The target is protein gp28 of bacteriophage A118.

Target sequence: MKLDEYLKLNNTTRYEVAKISGIPETSFKSIRNRDVNNLSGRFYRAIGLVLGKTGGQIYDEITADENTVFNFLGKHHVHDKERVTELLDYMLYFKKHDIDVTNVSFNRFENEIENGNISGDEDDVLKVIDNLIENFKNMKENVESGNLPTLEKID

Starting binder: MDEVFAEVKKLKNKNTKFLGHSLAYMVENDYSDEEVEKFMDEFLEIFGKTPRKRRLYARELRRFRRALDRLDDDSPKVRRFKRLVDRMIRRLQ

Predicted complex (target, then binder):
């Protein structure tokens, strides 16, 4: 997706990112139509300052694709057909409306397991999936109301 | 099916990769033929609108399908997945 489309999806602007990061807005003008996967690291860091994330987290999220959802389902052995079918239906809906959902990340959840803050059992995993479904529901509602979609990081 | 998922990850087009992942997951989790057909119908409605797009996806899927034949896995799920990929290629042509 293009930089302006990505920023719009995340409810921000080049002006806001430039203001908060200290990078001149003219630097963003030359890359506004560039694919977000091909930005230099300083732009990922600048976006991260606005979204409350590190540059590395932004890069991981921007470069993630639909594989990220399927890799999570496989890693945690998710076999709940109702939940997964609902996820597939949302992803098809967003593709129908030219909304890219490749910004899904489970890094926070995986870090909580590694740090020992949660066990990562089936209940924890299904809660993460239910949070993703709720975020997709909210994103769809924003699209249908003419608002920009907002995709929050999954806990 | 582990080798099938590994081949899906090699697909380059994001929409073809999404299709491959979705079908592989549905086969692995024993989705009915009706559930899979509904998904394929919706995919074609969204992405199969023009002959140009259909040819693009079909070309990559044919290459992918040949890669699946090189796998040393003849399990019922892999055979079903191959049949679904063949069906999708036919519907895209």
């Amino acid at each position: 997706m293009k930089l302006d489309e990505y920023l719009k999806l995340n409810n921000t602007t080049r002006y806001e990112v430039a203001k908060i990061s200290g990078i001149p807005e003219t630097s963003f003008k030359s890359i506004r139509n560039r694919d977000v996967n091909n930005l230099s690291g300083r732009f990922y860091r600048a976006i991260g300052l606005v979204l409350g994330k590190t540059g590395g987290q932004i890069y991981d999220e921007i470069t993630a694709d639909e594989n990220t959802v399927f890799n999570f389902l496989g890693k945690h052995h998710v076999h709940d057909k109702e939940r997964v079918t609902e996820l597939l239906d949302y992803m098809l809906y967003f593709k129908k409306h030219d909304i890219d959902v490749t910004n899904v990340s489970f890094n926070r959840f995986e870090n909580e397991i590694e740090n020992g803050n949660i066990s990562g059992d089936e209940d924890d995993v299904l809660k993460v999936i239910d949070n993703l479904i709720e975020n997709f529901k909210n994103m769809k509602e924003n699209v249908e109301s003419g608002n920009l979609p907002t995709l929050e990081k999954i806990d | 099916m582990d080798e099938v998922f590994a081949e899906v990850k090699k697909l380059k087009n994001k929409n073809t990769k999404f299709l491959g992942h979705s079908l592989a997951y549905m086969v692995e989790n024993d989705y009915s033929d009706e559930e899979v057909e509904k998904f394929m119908d919706e995919f074609l409605e969204i992405f199969g609108k023009t002959p140009r797009k259909r040819r693009l996806y079909a070309r990559e899927l044919r290459r992918f399908r040949r890669a699946l034949d090189r796998l040393d896995d003849d399990s019922p799920k892999v055979r079903r997945f191959k049949r679904l990929v063949d069906r999708m290629i036919r519907r895209l042509q």

Every structure and every change in binding described here is a prediction, and none has been measured.

What happens if the binder takes F to W at position 18 and F to S at position 47? The modelled interface deteriorates sharply. F18, in helix 2, lies among the target's E66, F70, L88, M91, L92 and K95, while F47, in helix 3, rests on target K95. Tryptophan may be too bulky and serine too small, but the variant has no reliable placement to inspect.

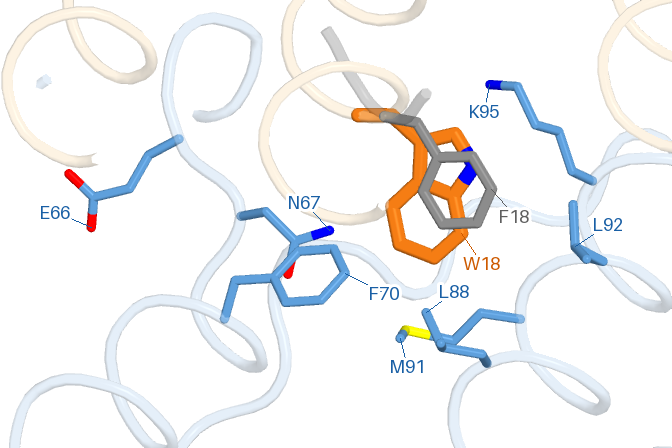
F to W at binder position 18 near target F70, M91, L92 and K95, with the old side chain gray, the new one orange and target residues blue. Here and below, any dashes link polar atoms that lie close in one sampled model; the discussion ignores those that don't recur across predictions.

What about S to E at position 22 and M to Y at position 26? The predicted loss is large, again without a trustworthy pose. In helix 2, S22 grazes target F70 and L88, and M26 grazes L88. A charge or a bulky ring may fit poorly against this greasy surface.

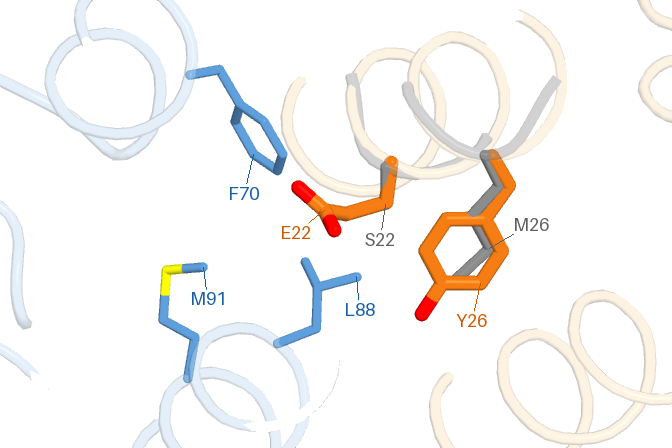
S to E at 22 and M to Y at 26, overlaid on the earlier pose beside target F70, L88 and M91.

Suppose we swap H to F at position 21, Y to L at 25 and Y to F at 31? The modelled interface improves, and this becomes the working design. F21 still lies against target N67 and F70 but drops the hydrogen bond to N67. L25 keeps target F70 and L73, giving up V84 and a bond to the V78 backbone. In the loop, F31 trades hydrogen bonds to target K81 and T85 for packing against K81, V84 and T85. Burying nonpolar groups plausibly outweighs the lost bonds, though the credit cannot be divided.

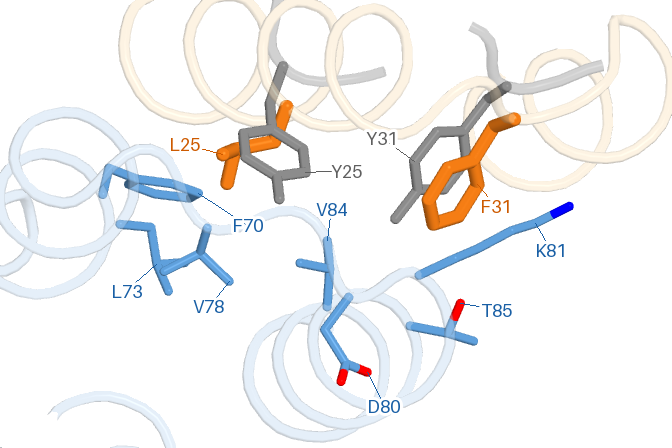
Y to L at 25 and Y to F at 31, with target F70, L73, K81, V84 and T85.

How does it fare with S to D at position 22, M to L at 26 and F to M at 31? This step brings a large predicted loss. L26 keeps the contact with target L88, but M31 loses target V84, and D22 presses a carboxylate against target F70. Burying that charge may be costly, as suspected for glutamate.

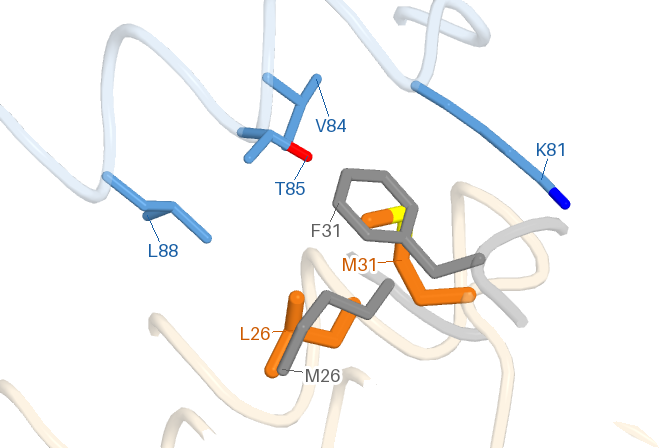
F to M at 31 and M to L at 26, with target K81, V84, T85 and L88.

And M to F at position 40 with F to L at 47? There is a predicted gain, and both swaps join the working design. Position 40 makes no lasting target contact either way, and L47 rests on target K95 as phenylalanine did. Nearby, binder F39 gains target L88 and binder I46 gains K95, so helix 3 may settle more snugly.

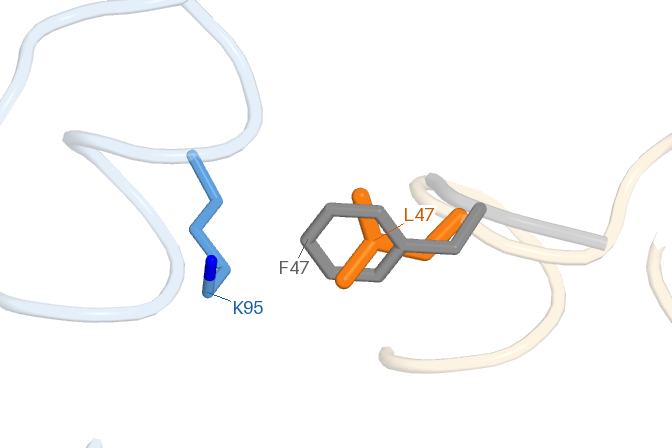
F to L at 47, beside target K95.

What follows from N to D at position 15 and F to N at 18? The modelled interface deteriorates. D15 turns a hydrogen bond with target K95 into a salt bridge, but N18 keeps only target F70, letting go of M91, L92 and K95. The new charge pair apparently cannot make up for the missing ring.

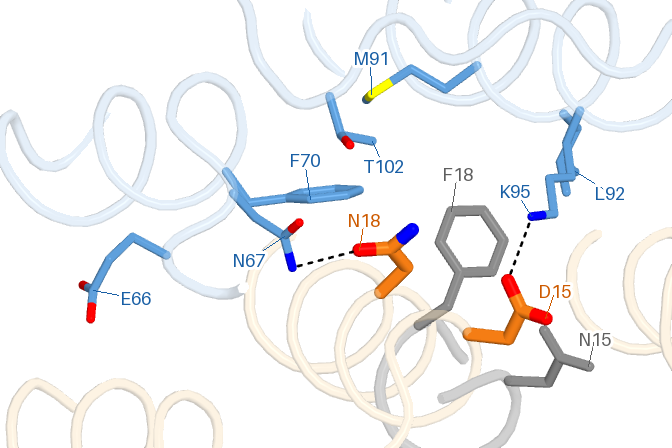
F to N at 18 and N to D at 15, with target F70, M91, L92 and K95.

Now what of D to E at position 2, F to L at 21 and F to Y at 31? The result is a predicted loss. E2, in helix 1, gains a hydrogen bond to target H77, L21 stays on target F70, and Y31 bonds to target K81 and T85. Added hydrogen bonds need not help, perhaps because polar groups must shed water to form them, though leucine may also cover F70 less well.

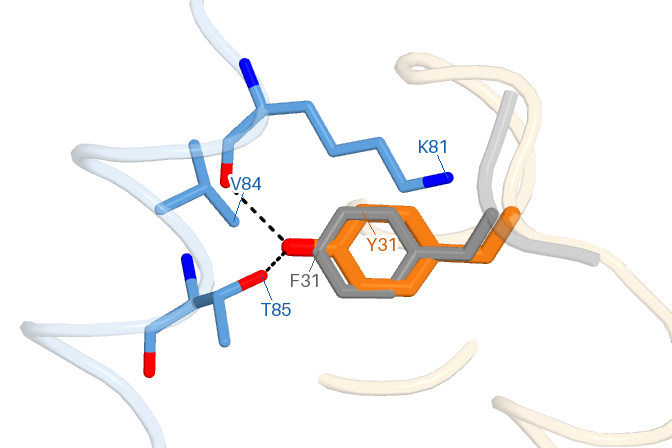
F to Y at 31, with target K81, V84 and T85.

What if we try D to S at position 2, F to Y at 21 and F to W at 31? The modelled interface deteriorates badly. S2 has no steady contact, Y21 stays on target F70, and W31 reaches target L88 while losing V84. Binder M26 loses L88, and binder F5 and E28 also give up contacts, suggesting that the larger ring at 31 shifts the fit.

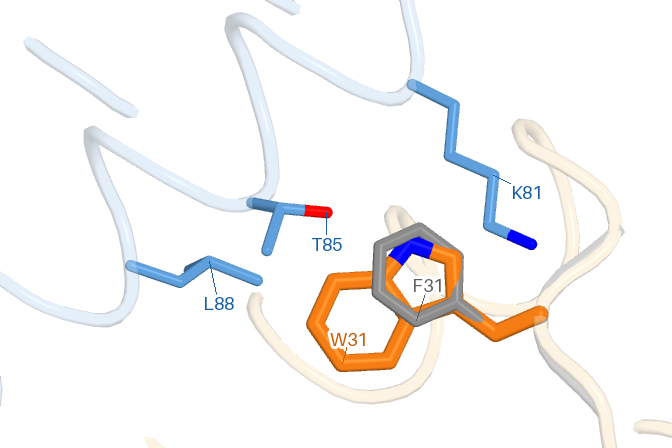
F to W at 31, with the old binder overlaid on the new pose, near target K81, T85 and L88.

Where do F to M at position 5 and F to Y at 21 leave us? Predicted binding is about the same, and the working design stays. M5 only brushes target G74, where phenylalanine packed, and Y21 holds target F70. Tyrosine seems tolerated at 21, which points to the other swaps in the previous step.

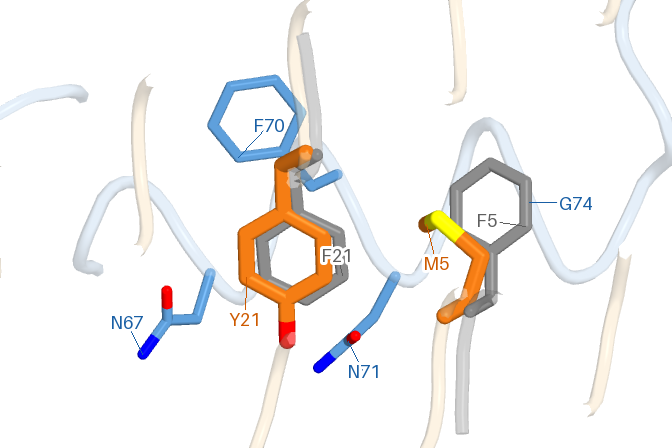
F to Y at 21 and F to M at 5, with target N67, F70, N71 and G74.

What comes of K to N at position 14, N to K at 15 and N to K at 29? A large loss is predicted. Position 14 forfeits its salt bridge to target D100, position 15 its hydrogen bond to target K95, and position 29 its bonds to the backbone of target V78 and D80. The replacements hardly reach the target, so both ends of helix 2 probably lose their anchors.

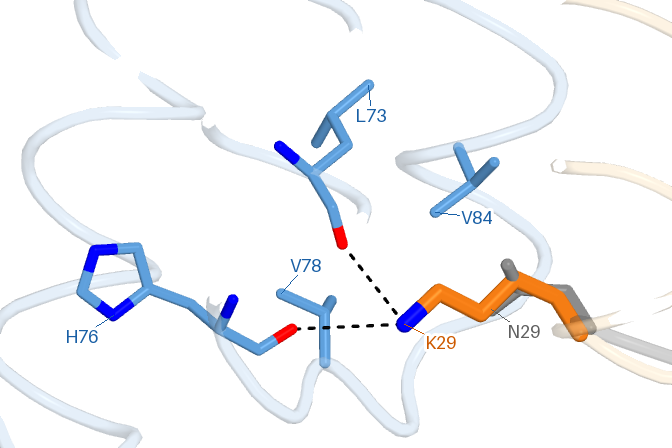
N to K at 29, with the old binder overlaid on the new pose, near target L73, H76, V78 and V84.

Consider F to L at position 5, F to V at 18 and E to T at 28: what changes? The modelled interface deteriorates. L5 leaves target G74, and T28 keeps its backbone bond to target H79 but loses the packing there. V18 merely skims target K95, so a small nonpolar side chain seems unable to span the patch that F18 covers.

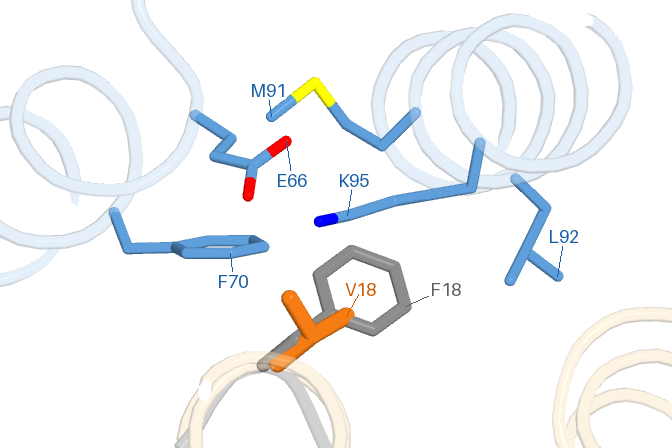
F to V at 18, with target F70, M91, L92 and K95.

How about K to R at position 9, K to D at 17 and F to H at 39? This step gives a predicted loss. R9 and D17 turn glancing contacts into hydrogen bonds with target N71 and N67, respectively. H39 keeps target L92 but loses L88, and binder I46 slips off target K95. A polar ring probably suits those leucines less well.

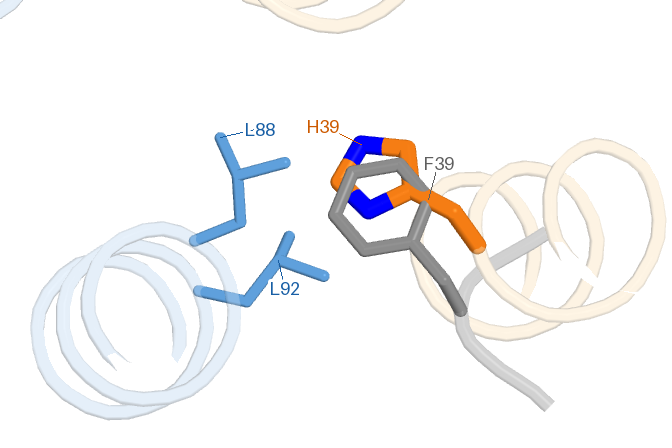
F to H at 39, with target L88 and L92.

What do S to A at position 22 and D to P at 30 do? The modelled interface holds roughly level, and neither is kept. A22 packs against target L88, while loop position 30 still just brushes target K81. Binder K17 gains a salt bridge to target D65, but binder M26 loses L88 and binder F31 loses target T85, so the changes may cancel.

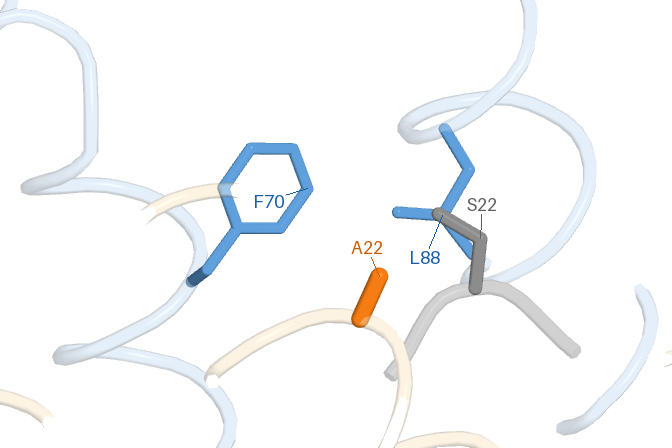
S to A at 22, with target F70 and L88.

What if F to N at position 18 comes with E to W at 35 and F to Y at 43? The predicted loss is large. N18 again holds only target F70. W35 exchanges a salt bridge with target K81 for packing on T85 and L88, and Y43 moves onto target L92 and K95. New aromatic contacts from helix 3 do not appear to replace the lost ring and salt bridge.

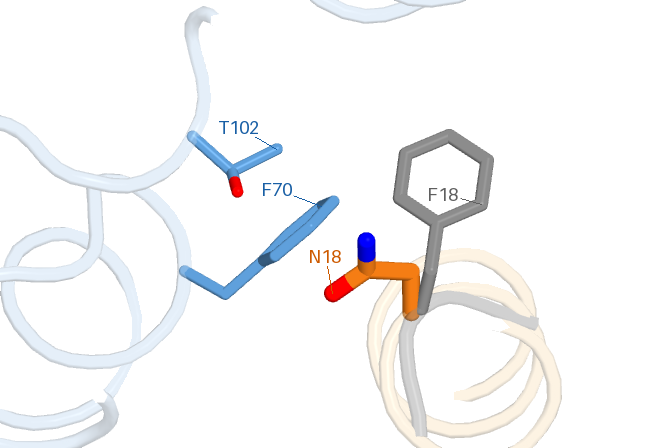
F to N at 18, with the old binder overlaid on the new pose, near target F70 and T102.

And D to A at position 30 with L to V at 47? Predicted binding hardly moves, so the working design stands. A30 grazes target K81 as aspartate did, and V47 still rests on target K95. Both positions seem to allow some latitude.

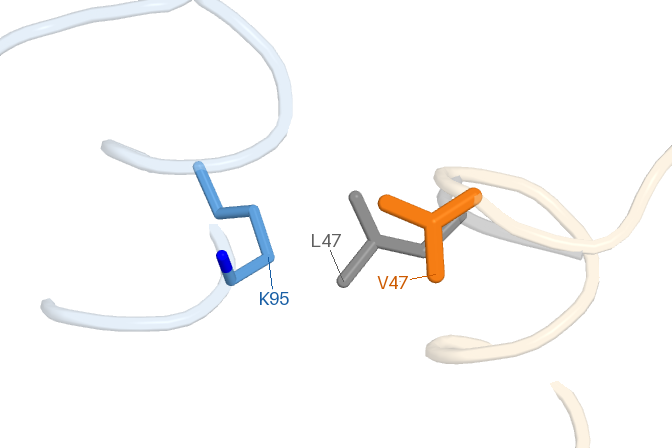
L to V at 47, beside target K95.

What happens with F to Y at position 5, L to F at 25 and F to Y at 31? The modelled interface deteriorates markedly. Y5 loses target G74, F25 keeps target L73 and V84 but loses F70, and Y31 bonds to target K81 and T85 while leaving V84. Larger side chains at 25 and 31 may crowd one another.

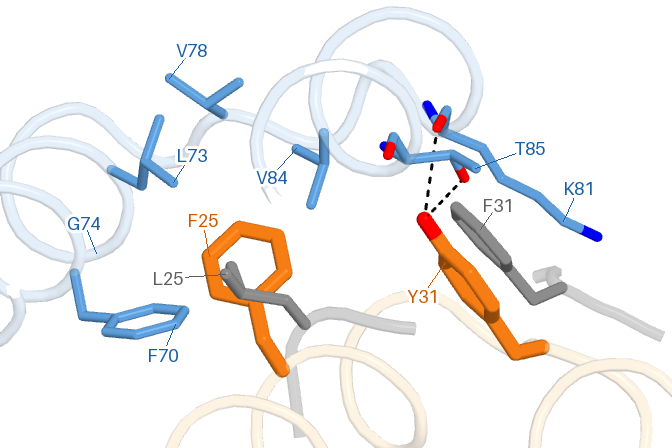
F to Y at 31 and L to F at 25, with target F70, L73, K81, V84 and T85.

What about K to N at position 14, L to K at 25 and F to H at 43? We get a large predicted loss. N14 again lacks the salt bridge to target D100. K25 bonds to the backbone of target L73 but abandons F70 and V84, placing a charge in a nonpolar patch, which is probably costly. H43 gains packing on target L92, while binder L47 loses target K95.

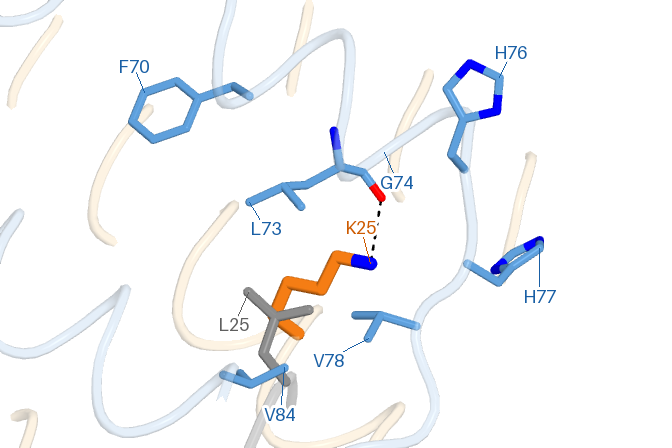
L to K at 25, with target F70, L73, V78 and V84.

The best design overall carries H to F at 21, Y to L at 25, Y to F at 31, M to F at 40 and F to L at 47. Its modelled interface is confidently placed and shows a large predicted gain over the start.

Final binder: MDEVFAEVKKLKNKNTKFLGFSLALMVENDFSDEEVEKFFDEFLEILGKTPRKRRLYARELRRFRRALDRLDDDSPKVRRFKRLVDRMIRRLQ

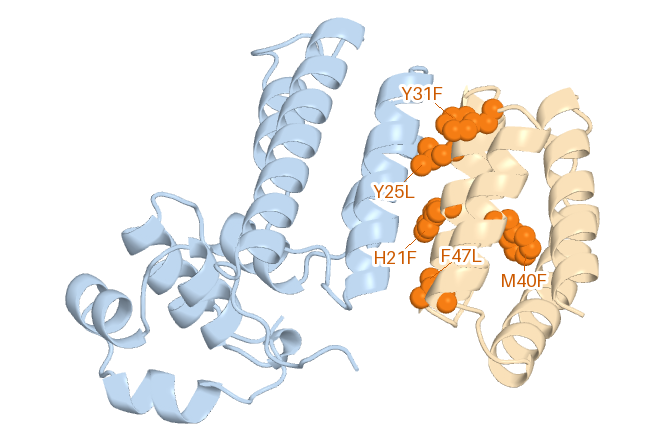
The final complex, with the target pale blue, the binder pale orange and side chains that differ from the start as orange spheres.

What, then, does this target want? Since swaps came in groups, each preference is an inference. The predictions favor a nonpolar core over target F70, L73, V84, L88, M91 and L92. On the binder, that means phenylalanine at 18, 31 and 39, phenylalanine or tyrosine at 21, leucine at 25 and a small uncharged residue at 22. Leucine or valine at 47 suits target K95, in designs that also carry F40.

Around that core, the predictions favor keeping binder K14 paired with target D100, N15 with K95, E35 with K81, and N29 with the backbone of V78 and D80. They disfavor charges at 22 or 25, tryptophan or small residues at 18, tyrosine, tryptophan or methionine at 31, and trading nonpolar packing for extra hydrogen bonds.